# Antibody variants against a helix-turn-helix transcriptional regulator

The target is a helix-turn-helix transcriptional regulator from Enterobacterales: MNTISERLKQKRMELNLTQAQLAEKAGMKQQSIQQIEAGSTQRPRFLFELAAALQCDPLWLLYGKKRGSRAA

The starting antibody Fv, numbered sequentially along each chain: VH: QVQLVQSGAEVKKPGASVKVSCKASGYDFTDGSIHWVRQAPGQGLEWMGYIMPGDGTTKYAPRLQDRVTMTRDTSTSTVYMELSSLRSEDTAVYYCARNFGGGPDYWGQGTTVTVSS VL: DVVMTQSPLSLPVTLGQPASISCKSSQSFNPNWIIYFINWFQQRPGQSPRRLIYWASNRDSGVPDRFSGSGSGTDFTLKISRVEAEDVGVYYCMQSTDEPTTFGQGTRLEIK

Predicted structure:
Amino acid sequence: MNTISERLKQKRMELNLTQAQLAEKAGMKQQSIQQIEAGSTQRPRFLFELAAALQCDPLWLLYGKKRGSRAA
Amino acid sequence: QVQLVQSGAEVKKPGASVKVSCKASGYDFTDGSIHWVRQAPGQGLEWMGYIMPGDGTTKYAPRLQDRVTMTRDTSTSTVYMELSSLRSEDTAVYYCARNFGGGPDYWGQGTTVTVSS
Amino acid sequence: DVVMTQSPLSLPVTLGQPASISCKSSQSFNPNWIIYFINWFQQRPGQSPRRLIYWASNRDSGVPDRFSGSGSGTDFTLKISRVEAEDVGVYYCMQSTDEPTTFGQGTRLEIK
């Protein structure tokens, strides 16, 4: 099952963005990106801005396909 | 309420430097970035760069990168833009603007810098 | 650098009539992108710029619904459905999809 940490990192790397570049586009601290990717934060305050910067659906970013409804 | 308050007007001679301040309030200063944008008299907007106050990361416009320095002081929630080796072409209104996602949303009042030769 | 070209540069409009401002980028942004980092700003005489539109089509809070943004690829448009006297000013597009951030040259809207 993919986590928000894995989805965020995957999208960021697909866009060739550093954590700092992603944070700037989303209006966040770099540390906040680091914390999500490390698994320390699961519900980012700037969800819509983060999803926009990652070019993805905010509900997919937060929950994947449907909060773990798809194990495989 | 978000506010960005800039320092007062400056008059400089060619070759000097200018340092403009921008004090932020009404939000977590360490989130997002502060952009600097200038506007020469009767002209359009020119992007100068940004600073991320949380860690001090900067990015500068390529044609200014050898003359511009941006810094911040988190204890006073203030960013600074310093432009060195001033020329008459640097006469402009200098704006700071907050990016909280989606681009610059709140703008300072502007600081007029006049470089007279 | 991505060059953003606005047209027209001068836009006289009769009160109550629609207005349309074009902004074109010098290179394509990725066609698979859902969101374009295109902003539209209004600058009234003597004032700081004010953001109207972000992500190409999202209207900022407090911006009248007569303003709308659209576009994709290289072509972006700001529309005003019915121009009012308070709309006088200069309008700028801005892209921040690619570094460095760049502005269009501006469109001066005037009441004729």

Every structure and effect described here is computed, and no binding has been measured.

## Design 1

Does swapping N to D at heavy-chain position 99 and W to R at light-chain position 55 enhance binding?

Result: No, predicted binding falls sharply. Heavy-chain N99 hydrogen-bonds to target E24, and light-chain W55 rests against target E49 and A52. The variant cannot be placed reliably. Aspartate may repel E24, but neither swap is tested alone.

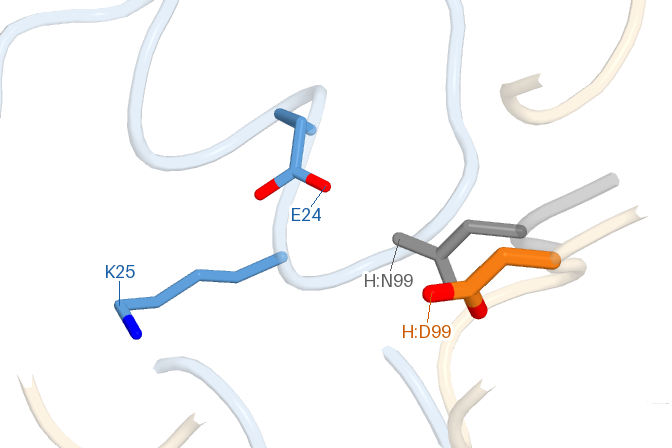
Heavy-chain N to D at position 99 (old side chain gray, new orange) is shown with target E24 and K25 (blue). Dashes in these pictures mark polar contacts in a single prediction; the text counts only contacts that most of the models share.

## Design 2

What do the heavy-chain swaps S to T at position 33 and T to I at position 57 do to binding?

Result: Nothing notable; predicted binding holds steady, and the start remains the running best. Threonine still touches target E24 but lacks serine's hydrogen bond, and heavy-chain D31 loses its salt bridge to target K29. Closer contacts with target Q30, including the isoleucine's, may compensate.

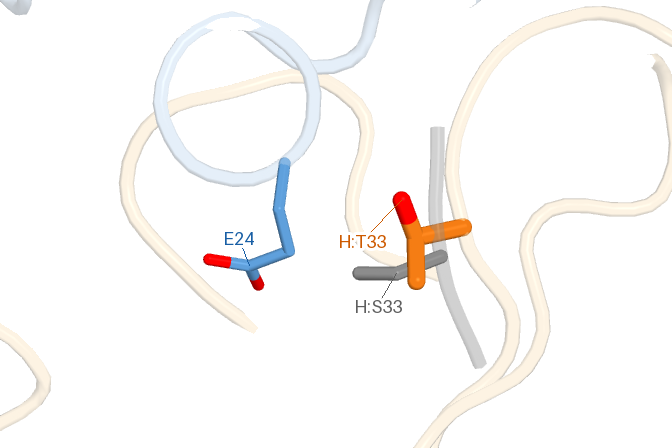
Heavy-chain S to T at position 33 is shown with target E24.

## Design 3

Do the heavy-chain swaps Y to L at position 50 and D to F at position 55 represent an improvement?

Result: No, a predicted regression. Heavy-chain Y50 lies against target E24, while heavy-chain D55 only grazes target Q30. With no dependable model of the variant, the cause stays open.

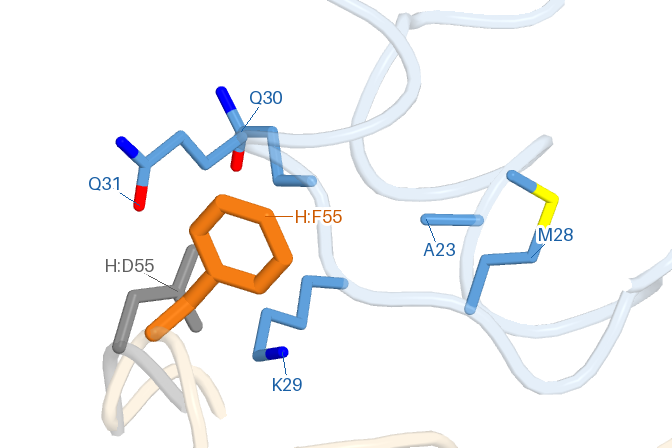
Heavy-chain D to F at position 55 is overlaid on the earlier pose near target K29 and Q30.

## Design 4

Does Y to I at heavy-chain position 50 enhance binding?

Result: No, it greatly reduces predicted binding, and the complex becomes uncertain. A shorter, branched side chain probably cannot replace the tyrosine ring against target E24.

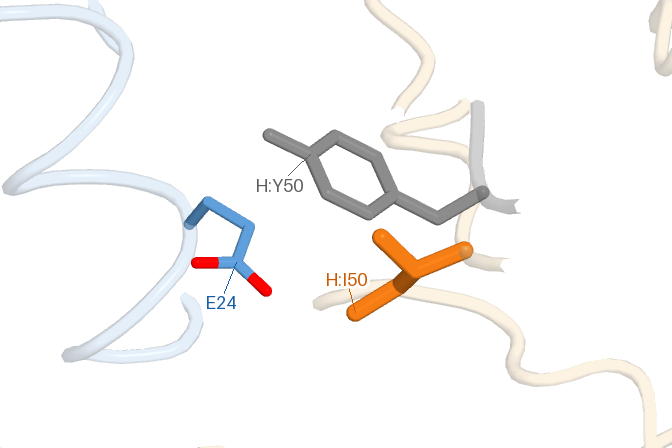
Heavy-chain Y to I at position 50 appears with target E24.

## Design 5

What does S to R at heavy-chain position 33 do to binding?

Result: It severely weakens modelled binding, leaving no trustworthy pose. Serine hydrogen-bonds to target E24. Arginine's charge complements glutamate, but it is probably too large for this spot.

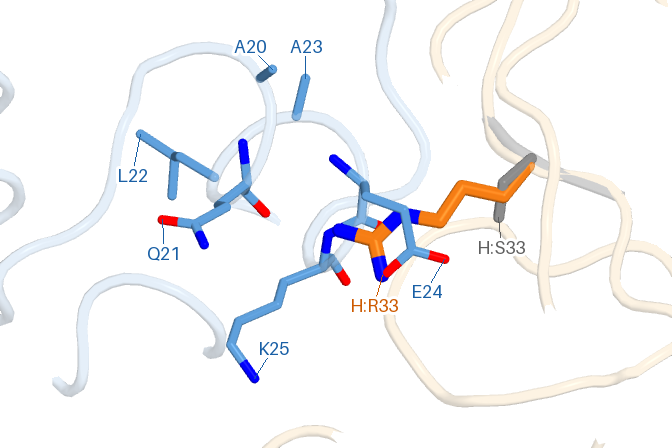
Heavy-chain S to R at position 33 is overlaid on the earlier pose beside target A20 through K25.

## Design 6

Do the heavy-chain swaps M to W at position 52 and N to G at position 99 improve binding?

Result: No, a large predicted regression. Methionine fits against target A23 and E24, and asparagine hydrogen-bonds to E24's backbone and side chain. The new contacts are uncertain, but tryptophan may crowd the site, and glycine has no side chain to offer.

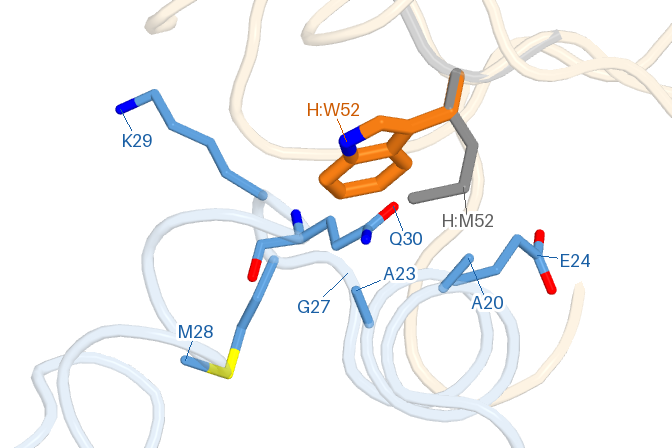
Heavy-chain M to W at position 52 is overlaid on the earlier pose near target A23 and E24.

## Design 7

Does swapping T to W at heavy-chain position 30 and S to D at light-chain position 96 enhance binding?

Result: No, it reduces predicted binding. The threonine brushes target K29, and the serine makes a backbone hydrogen bond with target K25. The variant's placement is unclear, though an added negative charge near target E24 may be unfavorable.

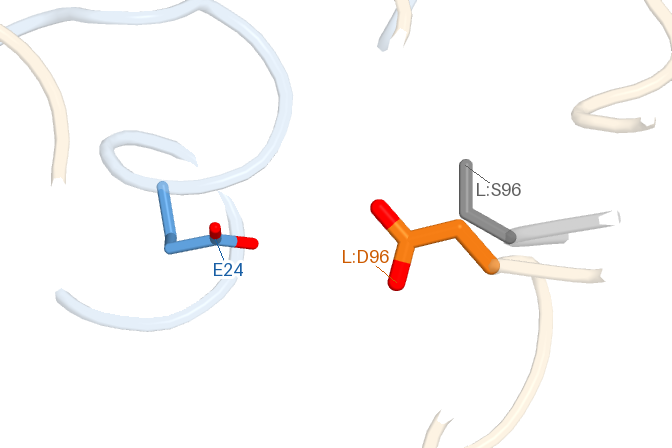
Light-chain S to D at position 96 appears with target E24.

## Design 8

What do the heavy-chain swaps D to Y at position 31 and F to N at position 100 do to binding?

Result: They strengthen predicted binding, and both enter the running best. Tyrosine gives up aspartate's salt bridge to target K29, but lies against K29 and F46 and hydrogen-bonds to target R45. Asparagine keeps little of phenylalanine's contact with F46. The contacts suggest that tyrosine helps, although its effect is not isolated.

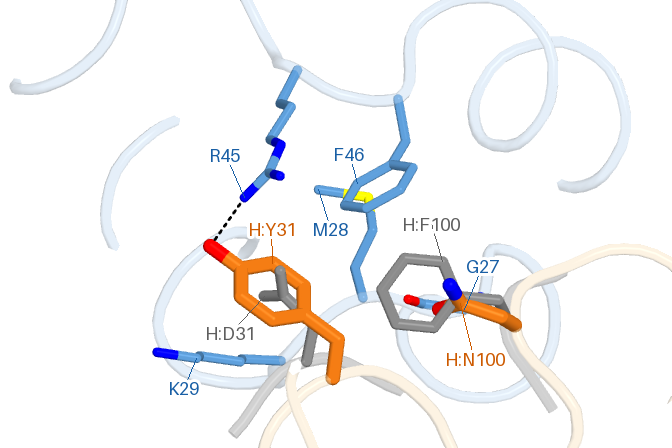
Heavy-chain D to Y at position 31 and F to N at position 100 appear with target K29, R45 and F46.

## Design 9

Do G to F at heavy-chain position 101 and I to W at light-chain position 34 represent an improvement?

Result: No, a steep predicted regression from design 8. The glycine sits close to target K25, A26, G27 and E49, while the isoleucine contacts target Q55, including through a backbone hydrogen bond. No reliable complex emerges, and either larger side chain could cause crowding.

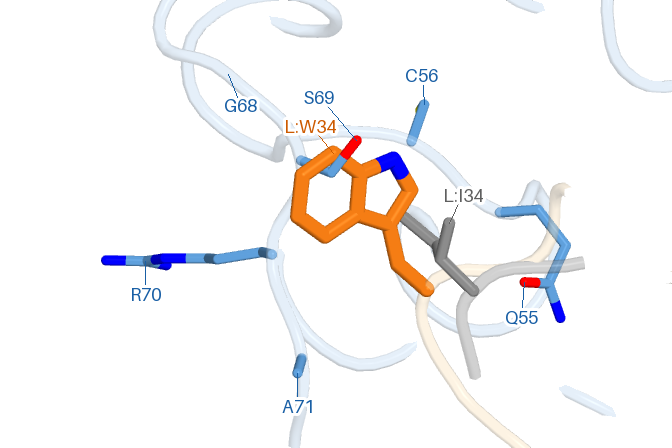
Light-chain I to W at position 34 is overlaid on the earlier pose near target Q55 and C56.

## Design 10

Does G to Y at heavy-chain position 101 enhance binding?

Result: No, predicted binding drops steeply, with no well-defined pose. As with phenylalanine, there is probably too little room for a ring where this loop passes target K25 through G27.

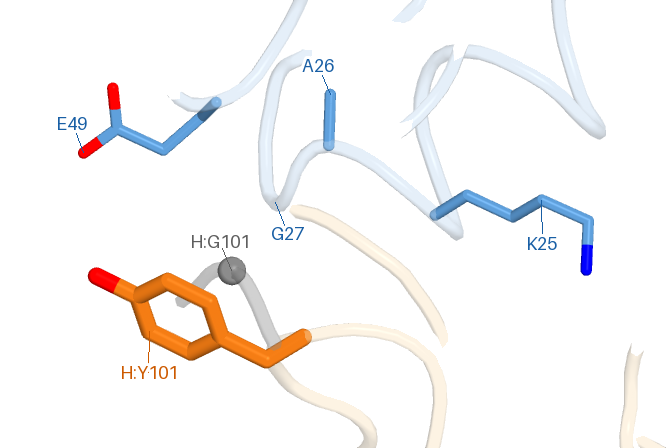
Heavy-chain G to Y at position 101 appears with target K25, A26, G27 and E49.

## Design 11

What does G to R at heavy-chain position 102 do to binding?

Result: It strengthens predicted binding and joins the running best. Glycine only skims target K25, whereas arginine lies along target E49 and forms a salt bridge with it. A long, positive side chain appears well suited to reaching this acid.

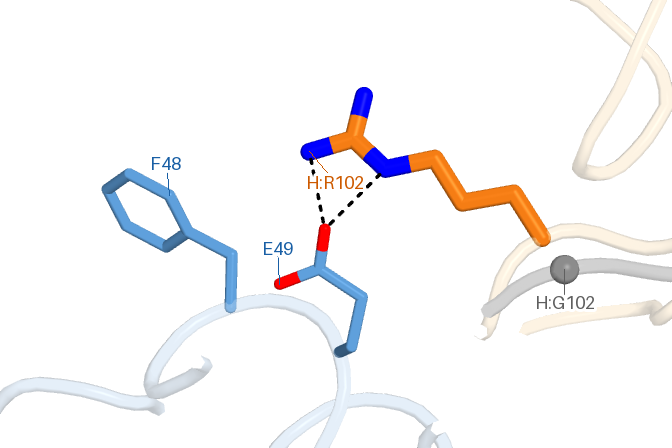
Heavy-chain G to R at position 102 is shown with target F48 and E49.

## Design 12

Do N to F at heavy-chain position 100 and W to Y at light-chain position 33 improve binding?

Result: Yes, a predicted improvement, and both are carried forward. Phenylalanine restores aromatic contact with target F46, while tyrosine keeps target Q55 and also reaches target L15. Elsewhere, heavy-chain Y31 settles against target R45 and light-chain E99 against target Q21, though heavy-chain G32 loses a backbone hydrogen bond with target M28. Neither swap can be credited alone.

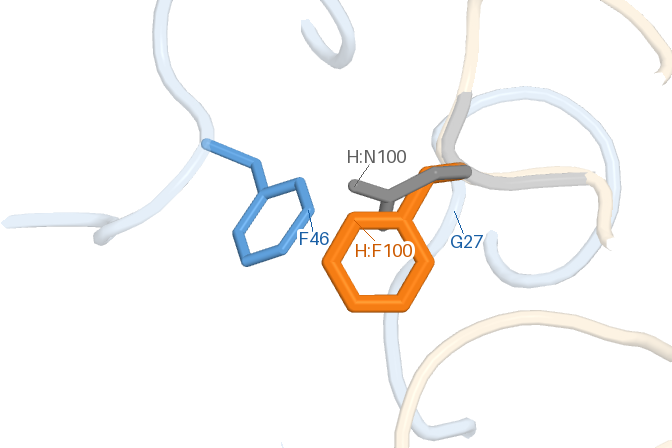
Heavy-chain N to F at position 100 is shown with target G27 and F46.

## Design 13

Do the heavy-chain swaps Y to F at position 31 and T to S at position 57 enhance binding?

Result: No, they reduce predicted binding relative to design 12. Phenylalanine meets target K29, R45 and F46 as tyrosine does, and serine loses only faint contact with target A20 and Q30. These contacts do not clearly explain the decline.

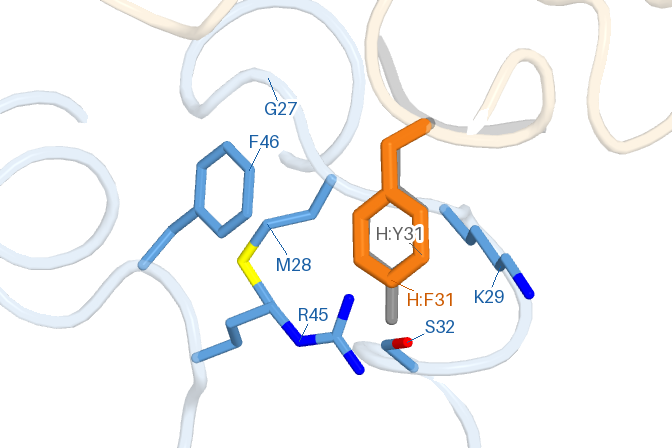
Heavy-chain Y to F at position 31 appears with target K29, R45 and F46.

## Design 14

What do T to V at heavy-chain position 57 and Y to F at light-chain position 33 do to binding?

Result: Nothing notable is predicted, so neither is kept. Valine grazes target A20 and Q30 as threonine does, and phenylalanine retains target L15 and Q55. Neither lost hydroxyl seems essential.

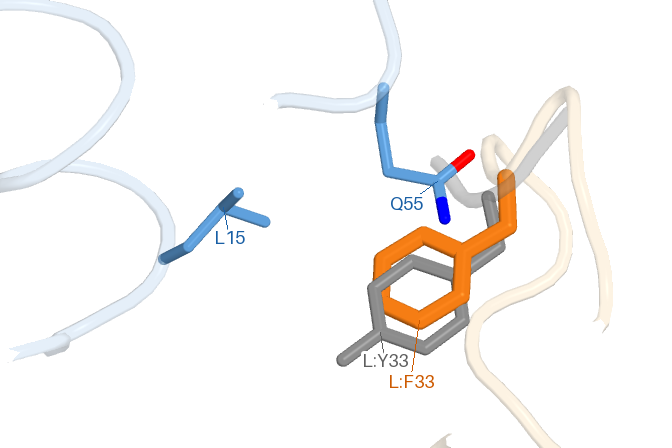
Light-chain Y to F at position 33 appears with target L15 and Q55.

## Design 15

Do the heavy-chain swaps T to D at position 30 and S to R at position 33 represent an improvement?

Result: No, a major predicted regression, with an uncertain pose. Threonine hardly engages target K29, whereas serine hydrogen-bonds to target E24. Arginine is the likelier cause, given its effect alone in design 5.

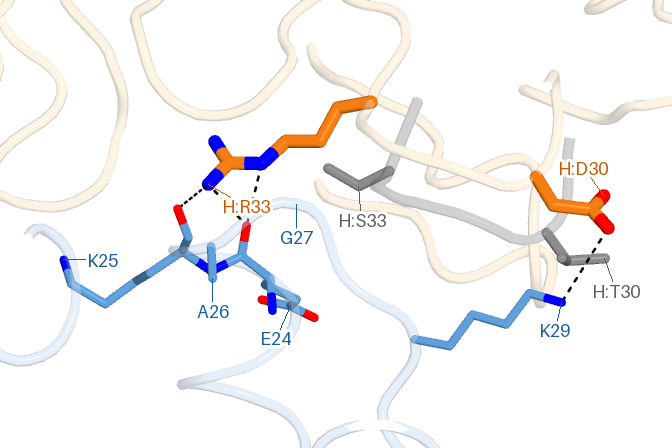
Heavy-chain S to R at position 33 and T to D at position 30 appear with target E24 and K29.

## Design 16

Does F to W at heavy-chain position 100 enhance binding?

Result: No, predicted binding is essentially unaltered, and phenylalanine stays. Both side chains rest on target F46, so the larger ring seems to add little.

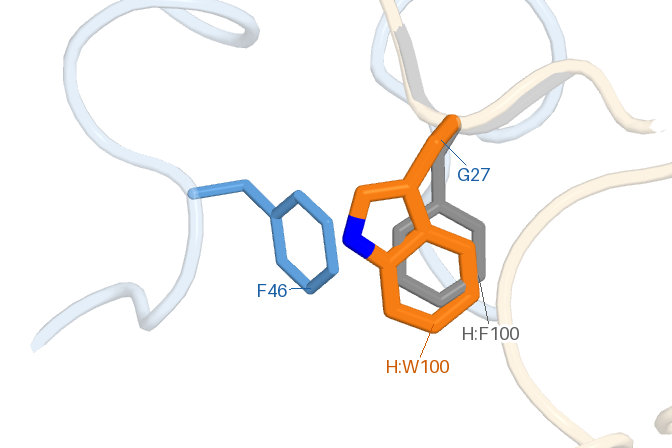
Heavy-chain F to W at position 100 is shown with target G27 and F46.

## Design 17

What do F to N at heavy-chain position 100 and T to W at light-chain position 97 do to binding?

Result: Predicted binding holds steady, and the running best stands. Tryptophan keeps the backbone hydrogen bond to target K25 and spreads across target L15, K25, A53 and Q55. However, asparagine gives up target F46, heavy-chain Y31 slips off target R45, and light-chain E99 no longer rests on target Q21. The gains and losses may cancel.

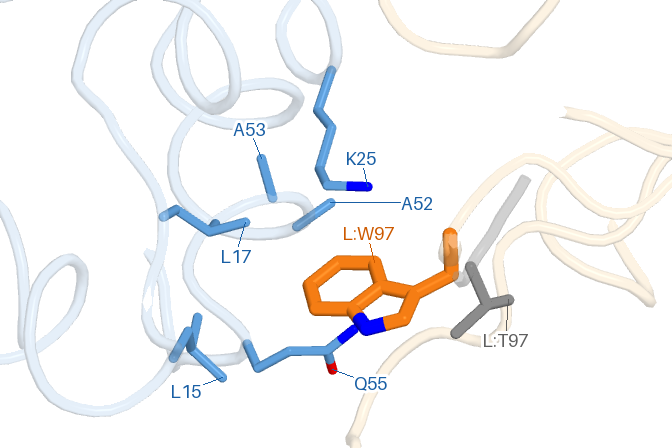
Light-chain T to W at position 97 appears with target L15, K25, A53 and Q55.

## The overall best

Design 12 is the overall best, with predicted binding far better than the start's. It carries heavy-chain D to Y at position 31 and G to R at position 102, plus light-chain W to Y at position 33. Heavy-chain position 100 is back to its original F.

Its sequence: VH: QVQLVQSGAEVKKPGASVKVSCKASGYDFTYGSIHWVRQAPGQGLEWMGYIMPGDGTTKYAPRLQDRVTMTRDTSTSTVYMELSSLRSEDTAVYYCARNFGRGPDYWGQGTTVTVSS VL: DVVMTQSPLSLPVTLGQPASISCKSSQSFNPNYIIYFINWFQQRPGQSPRRLIYWASNRDSGVPDRFSGSGSGTDFTLKISRVEAEDVGVYYCMQSTDEPTTFGQGTRLEIK

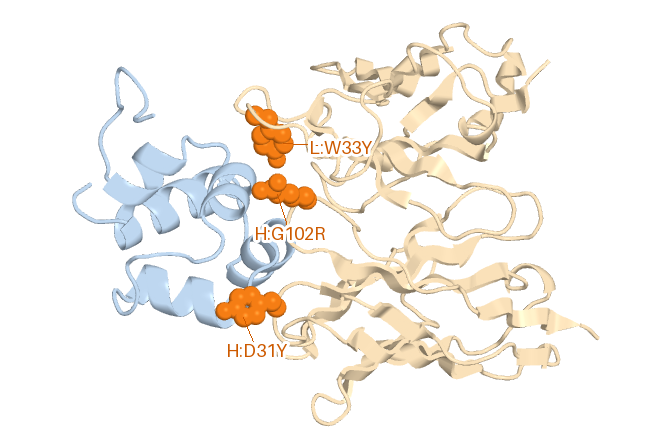
The final complex shows the target in pale blue, the binder in pale orange, and side chains differing from the start as orange spheres.

## What this target wants from a binder

The predictions favor a close fit around target E24, with hydrogen bonds from heavy-chain S33, H35 and N99 and packing from heavy-chain Y50 and M52. They also favor tyrosine at heavy-chain position 31 against target K29, R45 and F46, and arginine at heavy-chain position 102 for target E49. At heavy-chain position 100, F or W reaches target F46, although N is tolerated alongside other swaps.

On the light chain, Y or F at position 33 covers target L15 and Q55. Hydrophobic light-chain I34, I35, F37 and W55 line the target surface from E49 to Q55, while light-chain positions 96 and 97 hold target K25 through backbone hydrogen bonds.

The predictions argue against arginine at heavy-chain position 33, an aliphatic replacement for heavy-chain Y50, and a ring in place of heavy-chain G101. Replacing heavy-chain N99 or adding negative charge near target E24 also looks unfavorable, though that evidence comes only from paired swaps.